# Reshaping a minibinder against a bacterial RNA polymerase

The target was DNA-directed RNA polymerase from candidate phyla bacteria, possibly a single domain of it.

Target sequence: MFKQTKSFAKQKIKWVKMPSLVAMQIDSYKWFLDHGLRELFDEMSPVTDYTSKELELYFREFYFDEPKFDELKAKENSLSYEAPLRIKIELVNKKTKKAKEQEIYLGDFPLMTDRGTFIVNGVERVVVSQLMR

Starting 65-residue minibinder: MSLKKGLKKYLNFIEEILIDIIDKYPDKDPEDALEFIKSIDNSKEIKEIQDKKMKEYFYKYLLKQ

Modelled complex:
């Protein structure tokens, strides 16, 4: 059992750093944003028409816009803490070889707080399942 | 359920809508199809459906209590 040490980080005492559940959830969420999203979009591309012979749709570059509300504002107004997710899609006609790119709005993506929680309709909710497998 | 699984379910829903839209275009011109998709992208009704589905597929599985 590690005891709380006075001036603790500053006293040059070394101890085994124990990961907290919250830190693990935050790190898993960050990994998902940094790597998991790209993997998922690549895994799902291309989306094809029913016949698979005419059209291919690719999920390309994505980004998040700034949230309209910070955590406090979301709680006060019974809103969710989230950021708009936007992605460039590319649609290719396989017969004509014509292609066009367009940015679309995919939806408001949930943002994790520094406490490892989400705010949903004004209520701070704790993650009860593993974020990544 | 993992974050990846939840988002994948949401993207499958979006994918089905996109396929339905592009399958209905007579000449399958990418510019015309994407212009139509852009025109509905900012619809309040579409945004409400997206929000409902995101919560259904993402939050319900992650935060069930």
């Amino acid at each position: 059992m590690f005891k709380q040490t006075k001036s603790f980080a500053k006293q040059k005492i070394k101890w085994v750093k124990m990961p907290s559940l919250v830190a693990m959830q935050i790190d898993s969420y960050k990994w998902f944003l940094d790597h998991g999203l790209r993997e998922l979009f690549d895994e799902m591309s291309p989306v094809t028409d029913y016949t698979s012979k005419e059209l291919e749709l690719y999920f390309r570059e994505f980004y998040f816009d700034e949230p309209k509300f910070d955590e406090l504002k979301a709680k006060e107004n019974s809103l969710s803490y989230e950021a708009p997710l936007r992605i460039k899609i590319e649609l290719v006609n396989k017969k004509t070889k014509k292609a066009k790119e367009q940015e679309i709005y995919l939806g408001d993506f949930p943002l994790m707080t520094d406490r490892g929680t989400f705010i949903v309709n004004g209520v701070e909710r704790v993650v009860v399942s593993q974020l990544m497998r | 359920m993992s974050l990846k699984k939840g988002l994948k379910k949401y993207l499958n829903f979006i994918e089905e809508i996109l396929i339905d839209i592009i399958d209905k275009y007579p000449d399958k011109d990418p510019e015309d199809a994407l212009e139509f998709i852009k025109s509905i992208d900012n619809s309040k009704e579409i945004k409400e459906i997206q929000d409902k589905k995101m919560k259904e597929y993402f939050y319900k599985y992650l935060l069930k209590q």

Binder helix 1 lay along target Phe32, Leu40, Met44 and Val47. Helix 2 covered the strands bearing target Leu91 and Gln102, and helix 3 crossed target Phe109, Pro110 and Phe118.

All structures and binding outcomes here were computed, not measured. Each round mutated the baseline, the best design up to that point. Mutations refer to the binder, and three-letter names to the target unless marked otherwise.

## Helices 1 and 3

Round 1 combined L3M, E15D, F58W and Y61F, and the calculation disfavored it. Methionine traded Leu131 for Ser28, while tryptophan kept Phe109 and Pro110 without finding new partners. Binder Tyr59 lost Phe118, perhaps displaced by its bulkier neighbor.

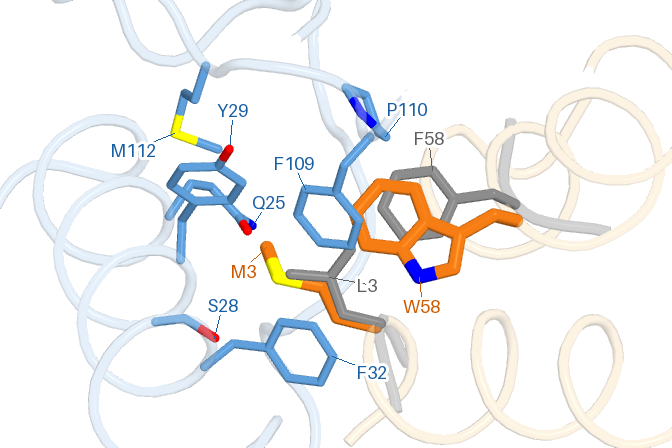
L3M and F58W near target Phe32 and Pro110, with old side chains gray, new ones orange and target residues blue. In every panel, a dashed line is a polar contact in that particular model; the text follows the consensus of the predictions, so the two can differ.

With E15Q, I19V and D29L in round 2, the modelled interface deteriorated. Glutamine added Met44, but the shorter valine exchanged Val47 for Tyr50, and uncharged leucine gave up the salt bridge to Lys98.

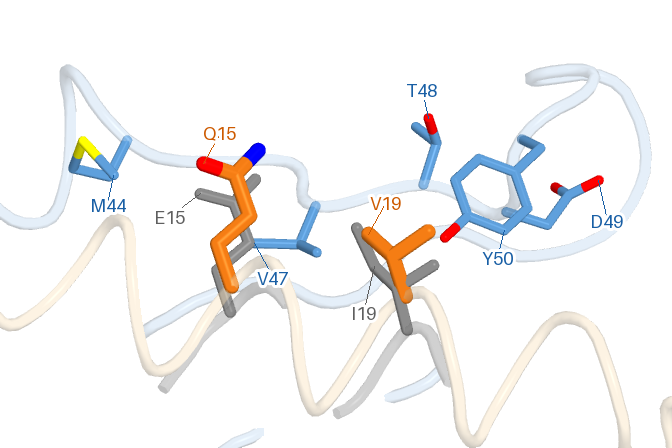
I19V and E15Q beside target Met44, Val47 and Tyr50.

Round 3's M1G, L7M, Y10H and Y59L were also disfavored. Histidine preserved the hydrogen bond to Leu106's backbone but not the packing, and leucine at 59 lost Pro110 and Phe118, suggesting poorer coverage of nonpolar surface.

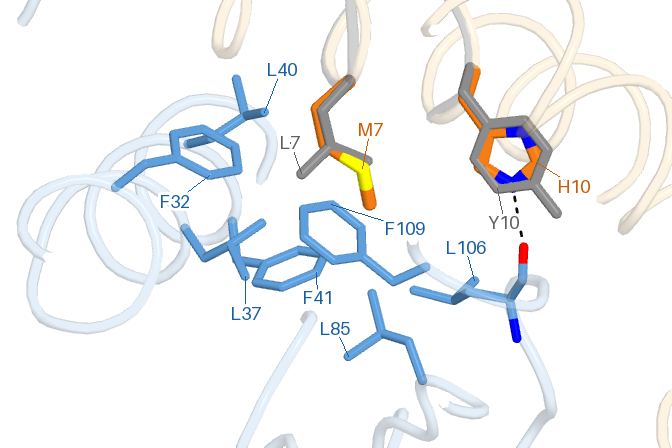
L7M and Y10H among target Phe32, Leu40 and Leu106.

K4R and K55Q left the prediction essentially unchanged in round 4 and were not kept. Arginine retained the Glu43 salt bridge and reached Phe32, possibly offsetting the bridge to Glu82 that glutamine surrendered.

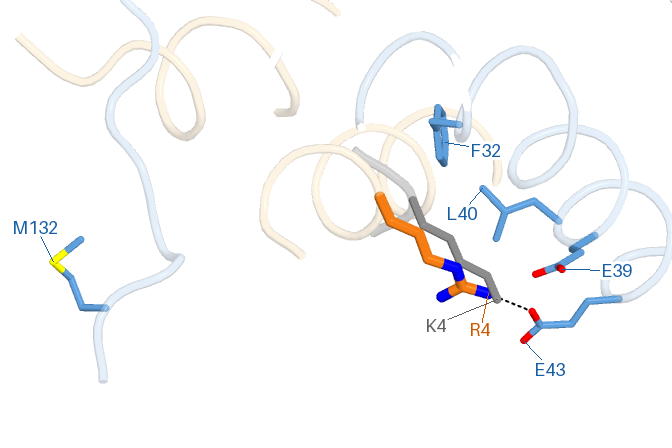
K4R beside target Phe32, Leu40 and Glu43.

By the model, M1Y and I19L made binding less likely in round 5. Tyrosine found no lasting partner, and leucine met Val47 as isoleucine had. Salt bridges lost elsewhere, to Glu43 and Glu54, may have contributed.

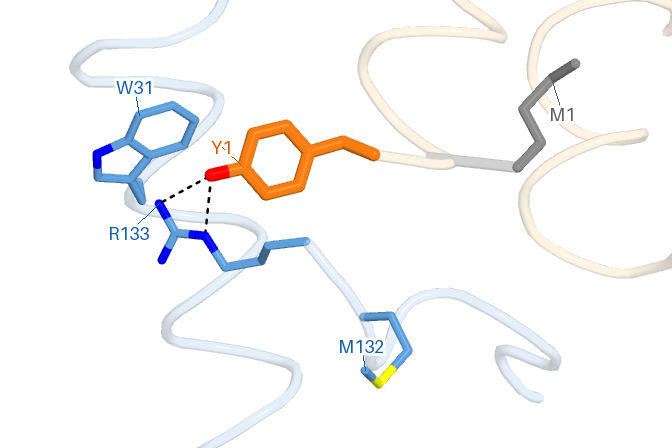
M1Y near target Trp31 and Met132, with the old binder overlaid on the new pose.

## The target's strands and flanking patches

Round 6 introduced L3I, P30Y and L34F, which the calculation disfavored. Tyrosine hydrogen-bonded to the backbones of Leu91 and Lys100, but position 3 lost Leu131, position 34 lost Ile89, and binder Lys28 left Leu55. The larger rings may have disturbed the surrounding fit.

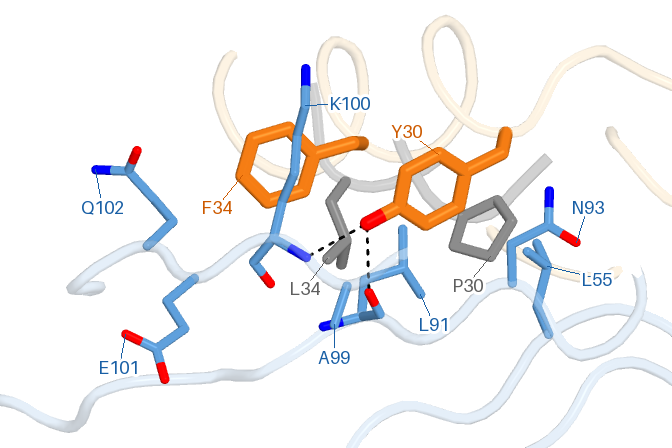
P30Y and L34F near target Leu91 and Lys100, with the old binder overlaid on the new pose.

Round 7 introduced L7M, L34V, L62Y and K64G, and the modelled interface improved, making this the baseline. Tyrosine exchanged a backbone hydrogen bond with Val128 for packing against Met112, Phe118 and Val127, a nonpolar patch suited to a ring. Methionine kept leucine's partners, valine still met Leu91, and glycine gave up only a glancing contact. The new aromatic packing was a plausible cause, though never tested alone.

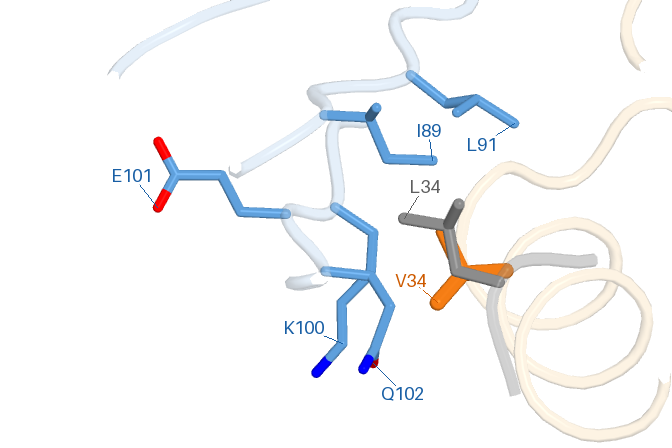
L34V facing target Leu91, Lys100 and Gln102.

L3K, I22V and K28R were strongly disfavored in round 8. Lysine lost Tyr29 and brought a charge against Phe32, probably a poor trade for its hydrogen bond to Ser28. Valine kept its partners, arginine switched the salt bridge from Asp49 to Glu54, and binder Asp23 lost its hold on Thr51.

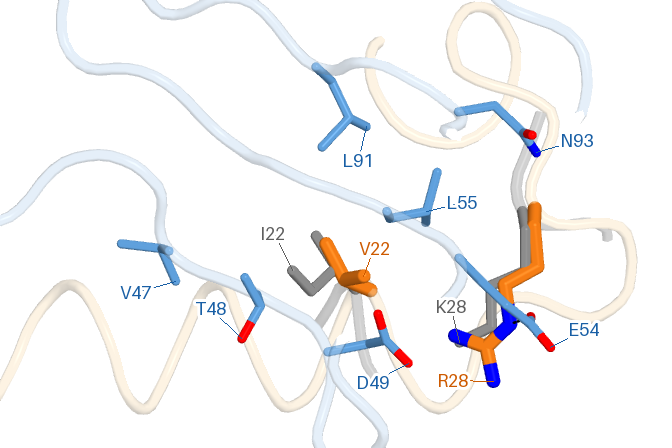
K28R and I22V near target Asp49, Glu54 and Leu55.

## The surfaces around target Leu40 and Pro110

In round 9, K4P, K47N, F58N and Y59M made binding far less likely, by the model. The binder could not be placed reliably, so its new contacts were unknown. Proline may have distorted helix 1 while removing the charge that paired with Glu39 and Glu43; the rings covering Pro110 were gone too.

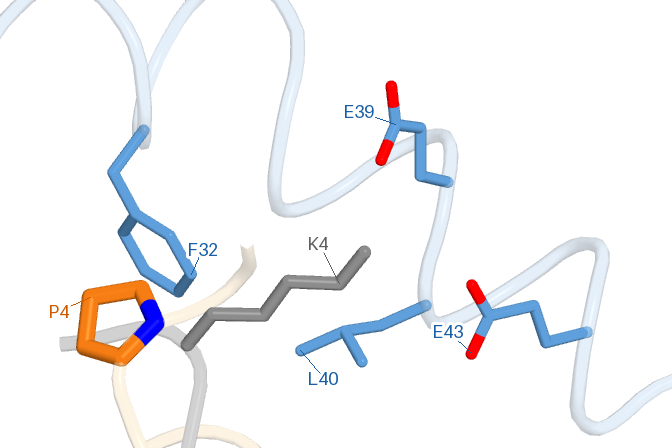
K4P near target Glu39 and Glu43, with the variant overlaid on the earlier pose.

K28E and Y59K made little predicted difference in round 10, and the baseline stood. Glutamate lost the Asp49 salt bridge but retained Leu55 and the backbone hydrogen bond to Asn93. Lysine at 59 let go of Pro110, suggesting that tyrosine there was not essential.

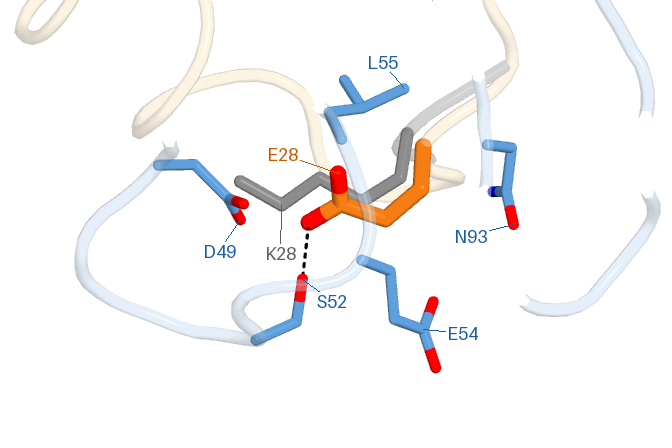
K28E beside target Asp49, Leu55 and Asn93.

Round 11 paired L11V with M54N, and the modelled interface deteriorated sharply. Valine no longer reached Leu40, and polar asparagine abandoned Phe109 and Pro110. Both probably left hydrophobic surface uncovered.

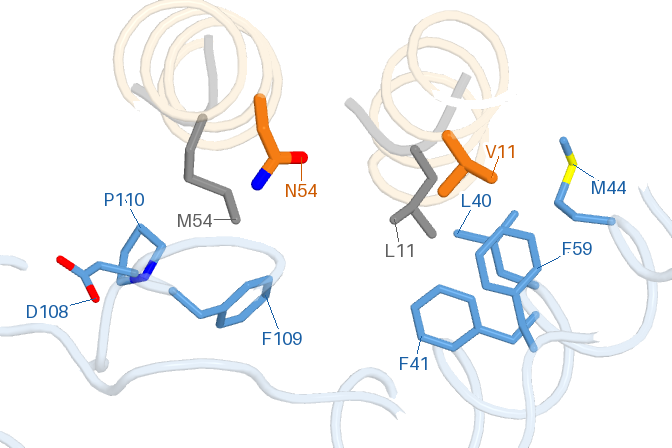
L11V and M54N with target Leu40, Phe109 and Pro110.

For I19H, A33D, F58M and Y59F in round 12, the calculation was strongly unfavorable. Aspartate set a charge against nonpolar Leu91, a likely cost, and the Phe118 contact passed from position 58 to 59. Histidine gained a hydrogen bond to Thr48's backbone, while binder Asp23 lost its bonding to Thr51.

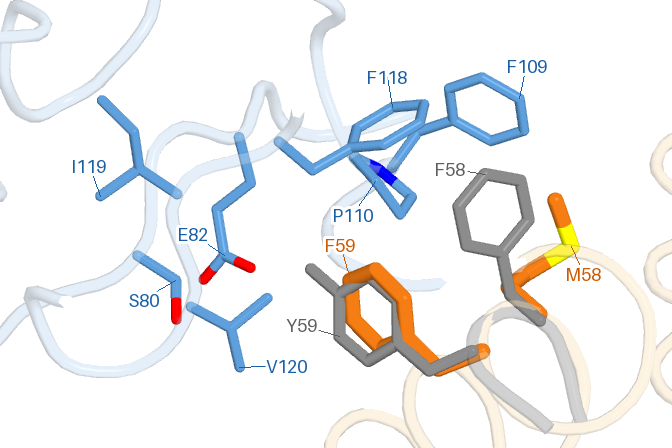
Y59F and F58M over target Pro110, Phe118 and Val120.

Round 13's E15R and D41T were favored by the calculation and entered the baseline. Arginine kept Met44 and Val47, whereas threonine lost the hydrogen bond to Tyr105's backbone, so direct contacts did not explain the gain. Binder Ile22's new packing against Val47 and Thr48 may have helped, as might positive charge near an acidic stretch of target.

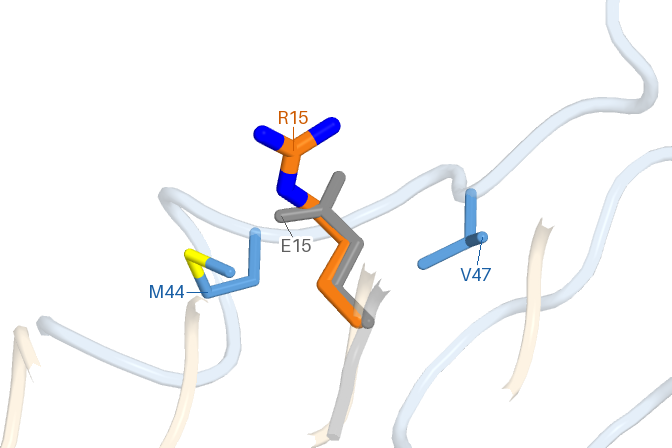
E15R beside target Met44 and Val47.

With L11G, I14M and V34P, round 14 was far less likely to bind, by the model. Glycine removed the side chain covering Leu40, Phe41 and Met44, although methionine picked up Met44. Proline lost Leu91 and Lys100. Glycine and proline may also have destabilized their helices.

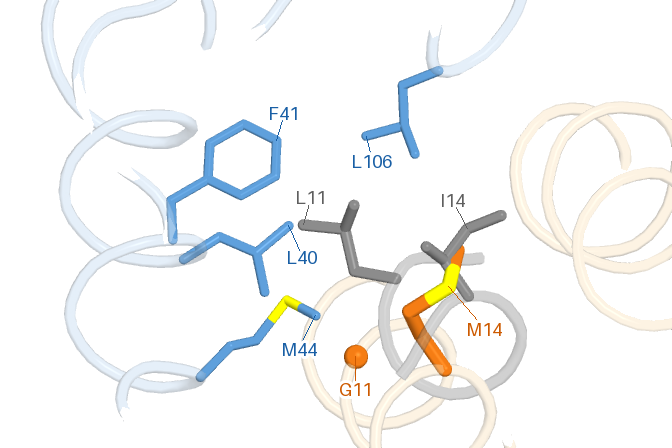
L11G and I14M near target Leu40, Phe41 and Met44.

## The rim and the binder's ends

Round 15 tried K28R, E31A and F58Y, and the modelled interface deteriorated. Arginine formed a salt bridge with Glu54, but alanine forfeited the one with Lys100 and tyrosine lost Phe118. Either loss could have outweighed the gain.

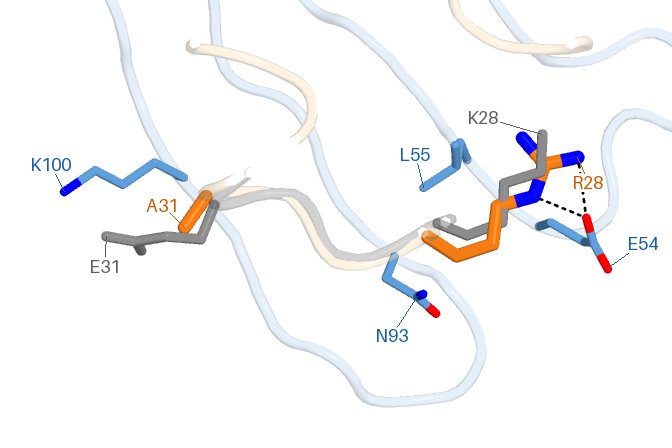
K28R and E31A near target Glu54 and Lys100.

Q50V, G64I and Q65W came out about level with the baseline in round 16 and were dropped. Valine moved from Tyr105 to Leu106, isoleucine met Arg125, and tryptophan covered Val128. Binder Met7 meanwhile lost Leu37 and Leu40, possibly cancelling any benefit.

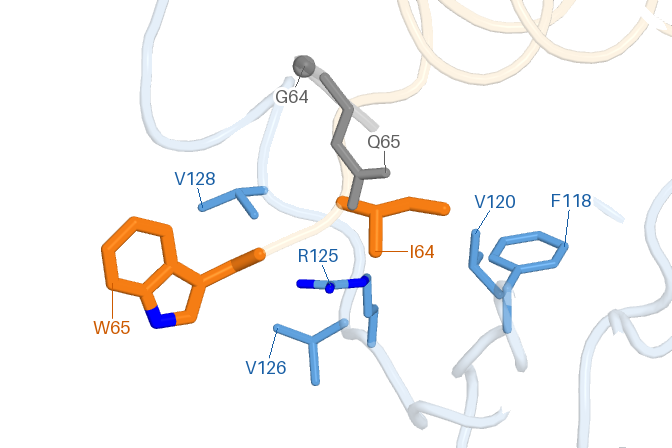
G64I and Q65W near target Arg125 and Val128, with the old binder overlaid on the new pose.

In round 17, E31R and I37L were heavily disfavored. Arginine replaced the salt bridge to Lys100 with probable repulsion from Lys98. Leucine, equal in size to isoleucine but differently branched, kept Ile89 and lost Ile104.

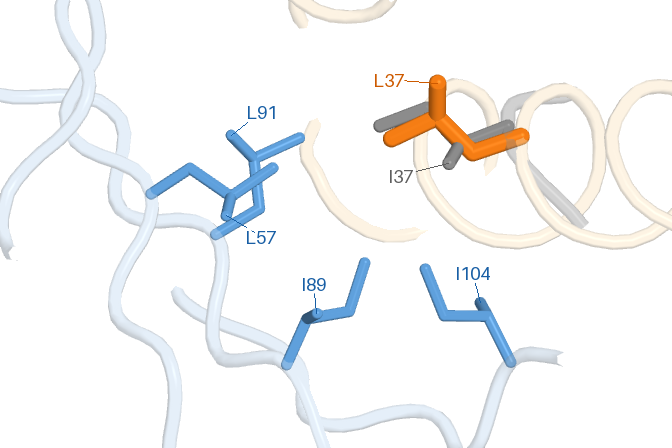
I37L among target Ile89, Leu91 and Ile104.

M1N, K4R and N12E made binding more likely, by the model, in round 18 and were carried forward. Glutamate settled against Met44, as did binder Lys8, while asparagine only grazed Ser28. Arginine kept the Glu43 bridge but lost Glu39. Better coverage of Met44 was a possible explanation, particularly as K4R had appeared earlier in a neutral round.

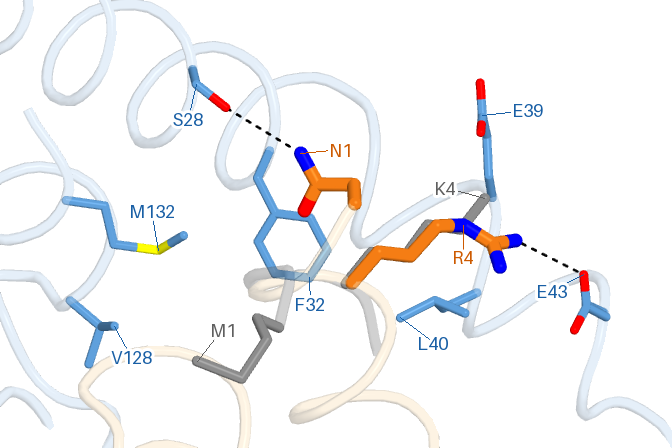
K4R and M1N near target Ser28, Phe32 and Glu43.

Round 19's A33I, Q50L and K55Q left the modelled interface about as good as before and were not adopted. Isoleucine rested against Leu91, perhaps balancing the lost packing on Tyr105 and salt bridge to Glu82.

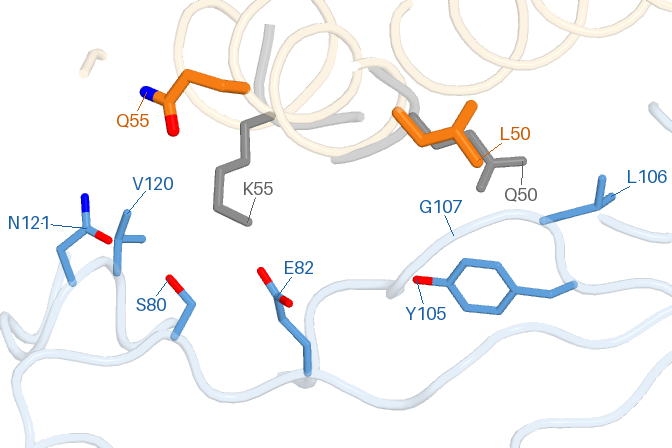
K55Q and Q50L near target Glu82, Tyr105 and Val120.

## The whole interface

The best design came from round 18, and the calculation strongly favored it over the start. It carried M1N, K4R, L7M, N12E, E15R, L34V, D41T, L62Y and K64G.

Final sequence: NSLRKGMKKYLEFIREILIDIIDKYPDKDPEDAVEFIKSITNSKEIKEIQDKKMKEYFYKYYLGQ

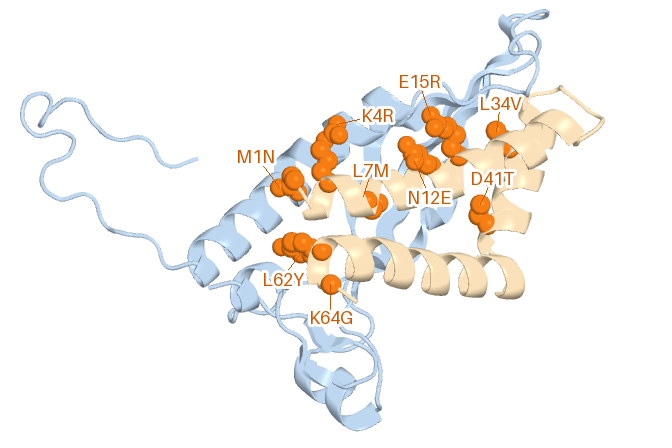
The final complex, with the target pale blue, the binder pale orange and side chains that differ from the start as orange spheres.

Because mutations always came in groups, preferences at single positions remain inferences. On binder helix 1, the predictions favored a continuous hydrophobic face: leucine at 3 against Tyr29 and Phe32, methionine or leucine at 7, leucine at 11 over Leu40 and Met44, and isoleucine at 19 against Val47. Positive side chains at 4 and 8 complemented Glu43.

On helix 2, they favored compact nonpolar residues at 30 and 34, isoleucine at 37, and acidic residues at 29 and 31 facing Lys98 and Lys100. On helix 3, they favored methionine at 54, phenylalanine at 58 and tyrosine at 62 across Phe109, Pro110, Phe118 and Val127.

The predictions argued against shortening binder Leu11 or Met54, placing charge against nonpolar surface at 3 or 33, making position 31 positive, and introducing proline or glycine within the helices.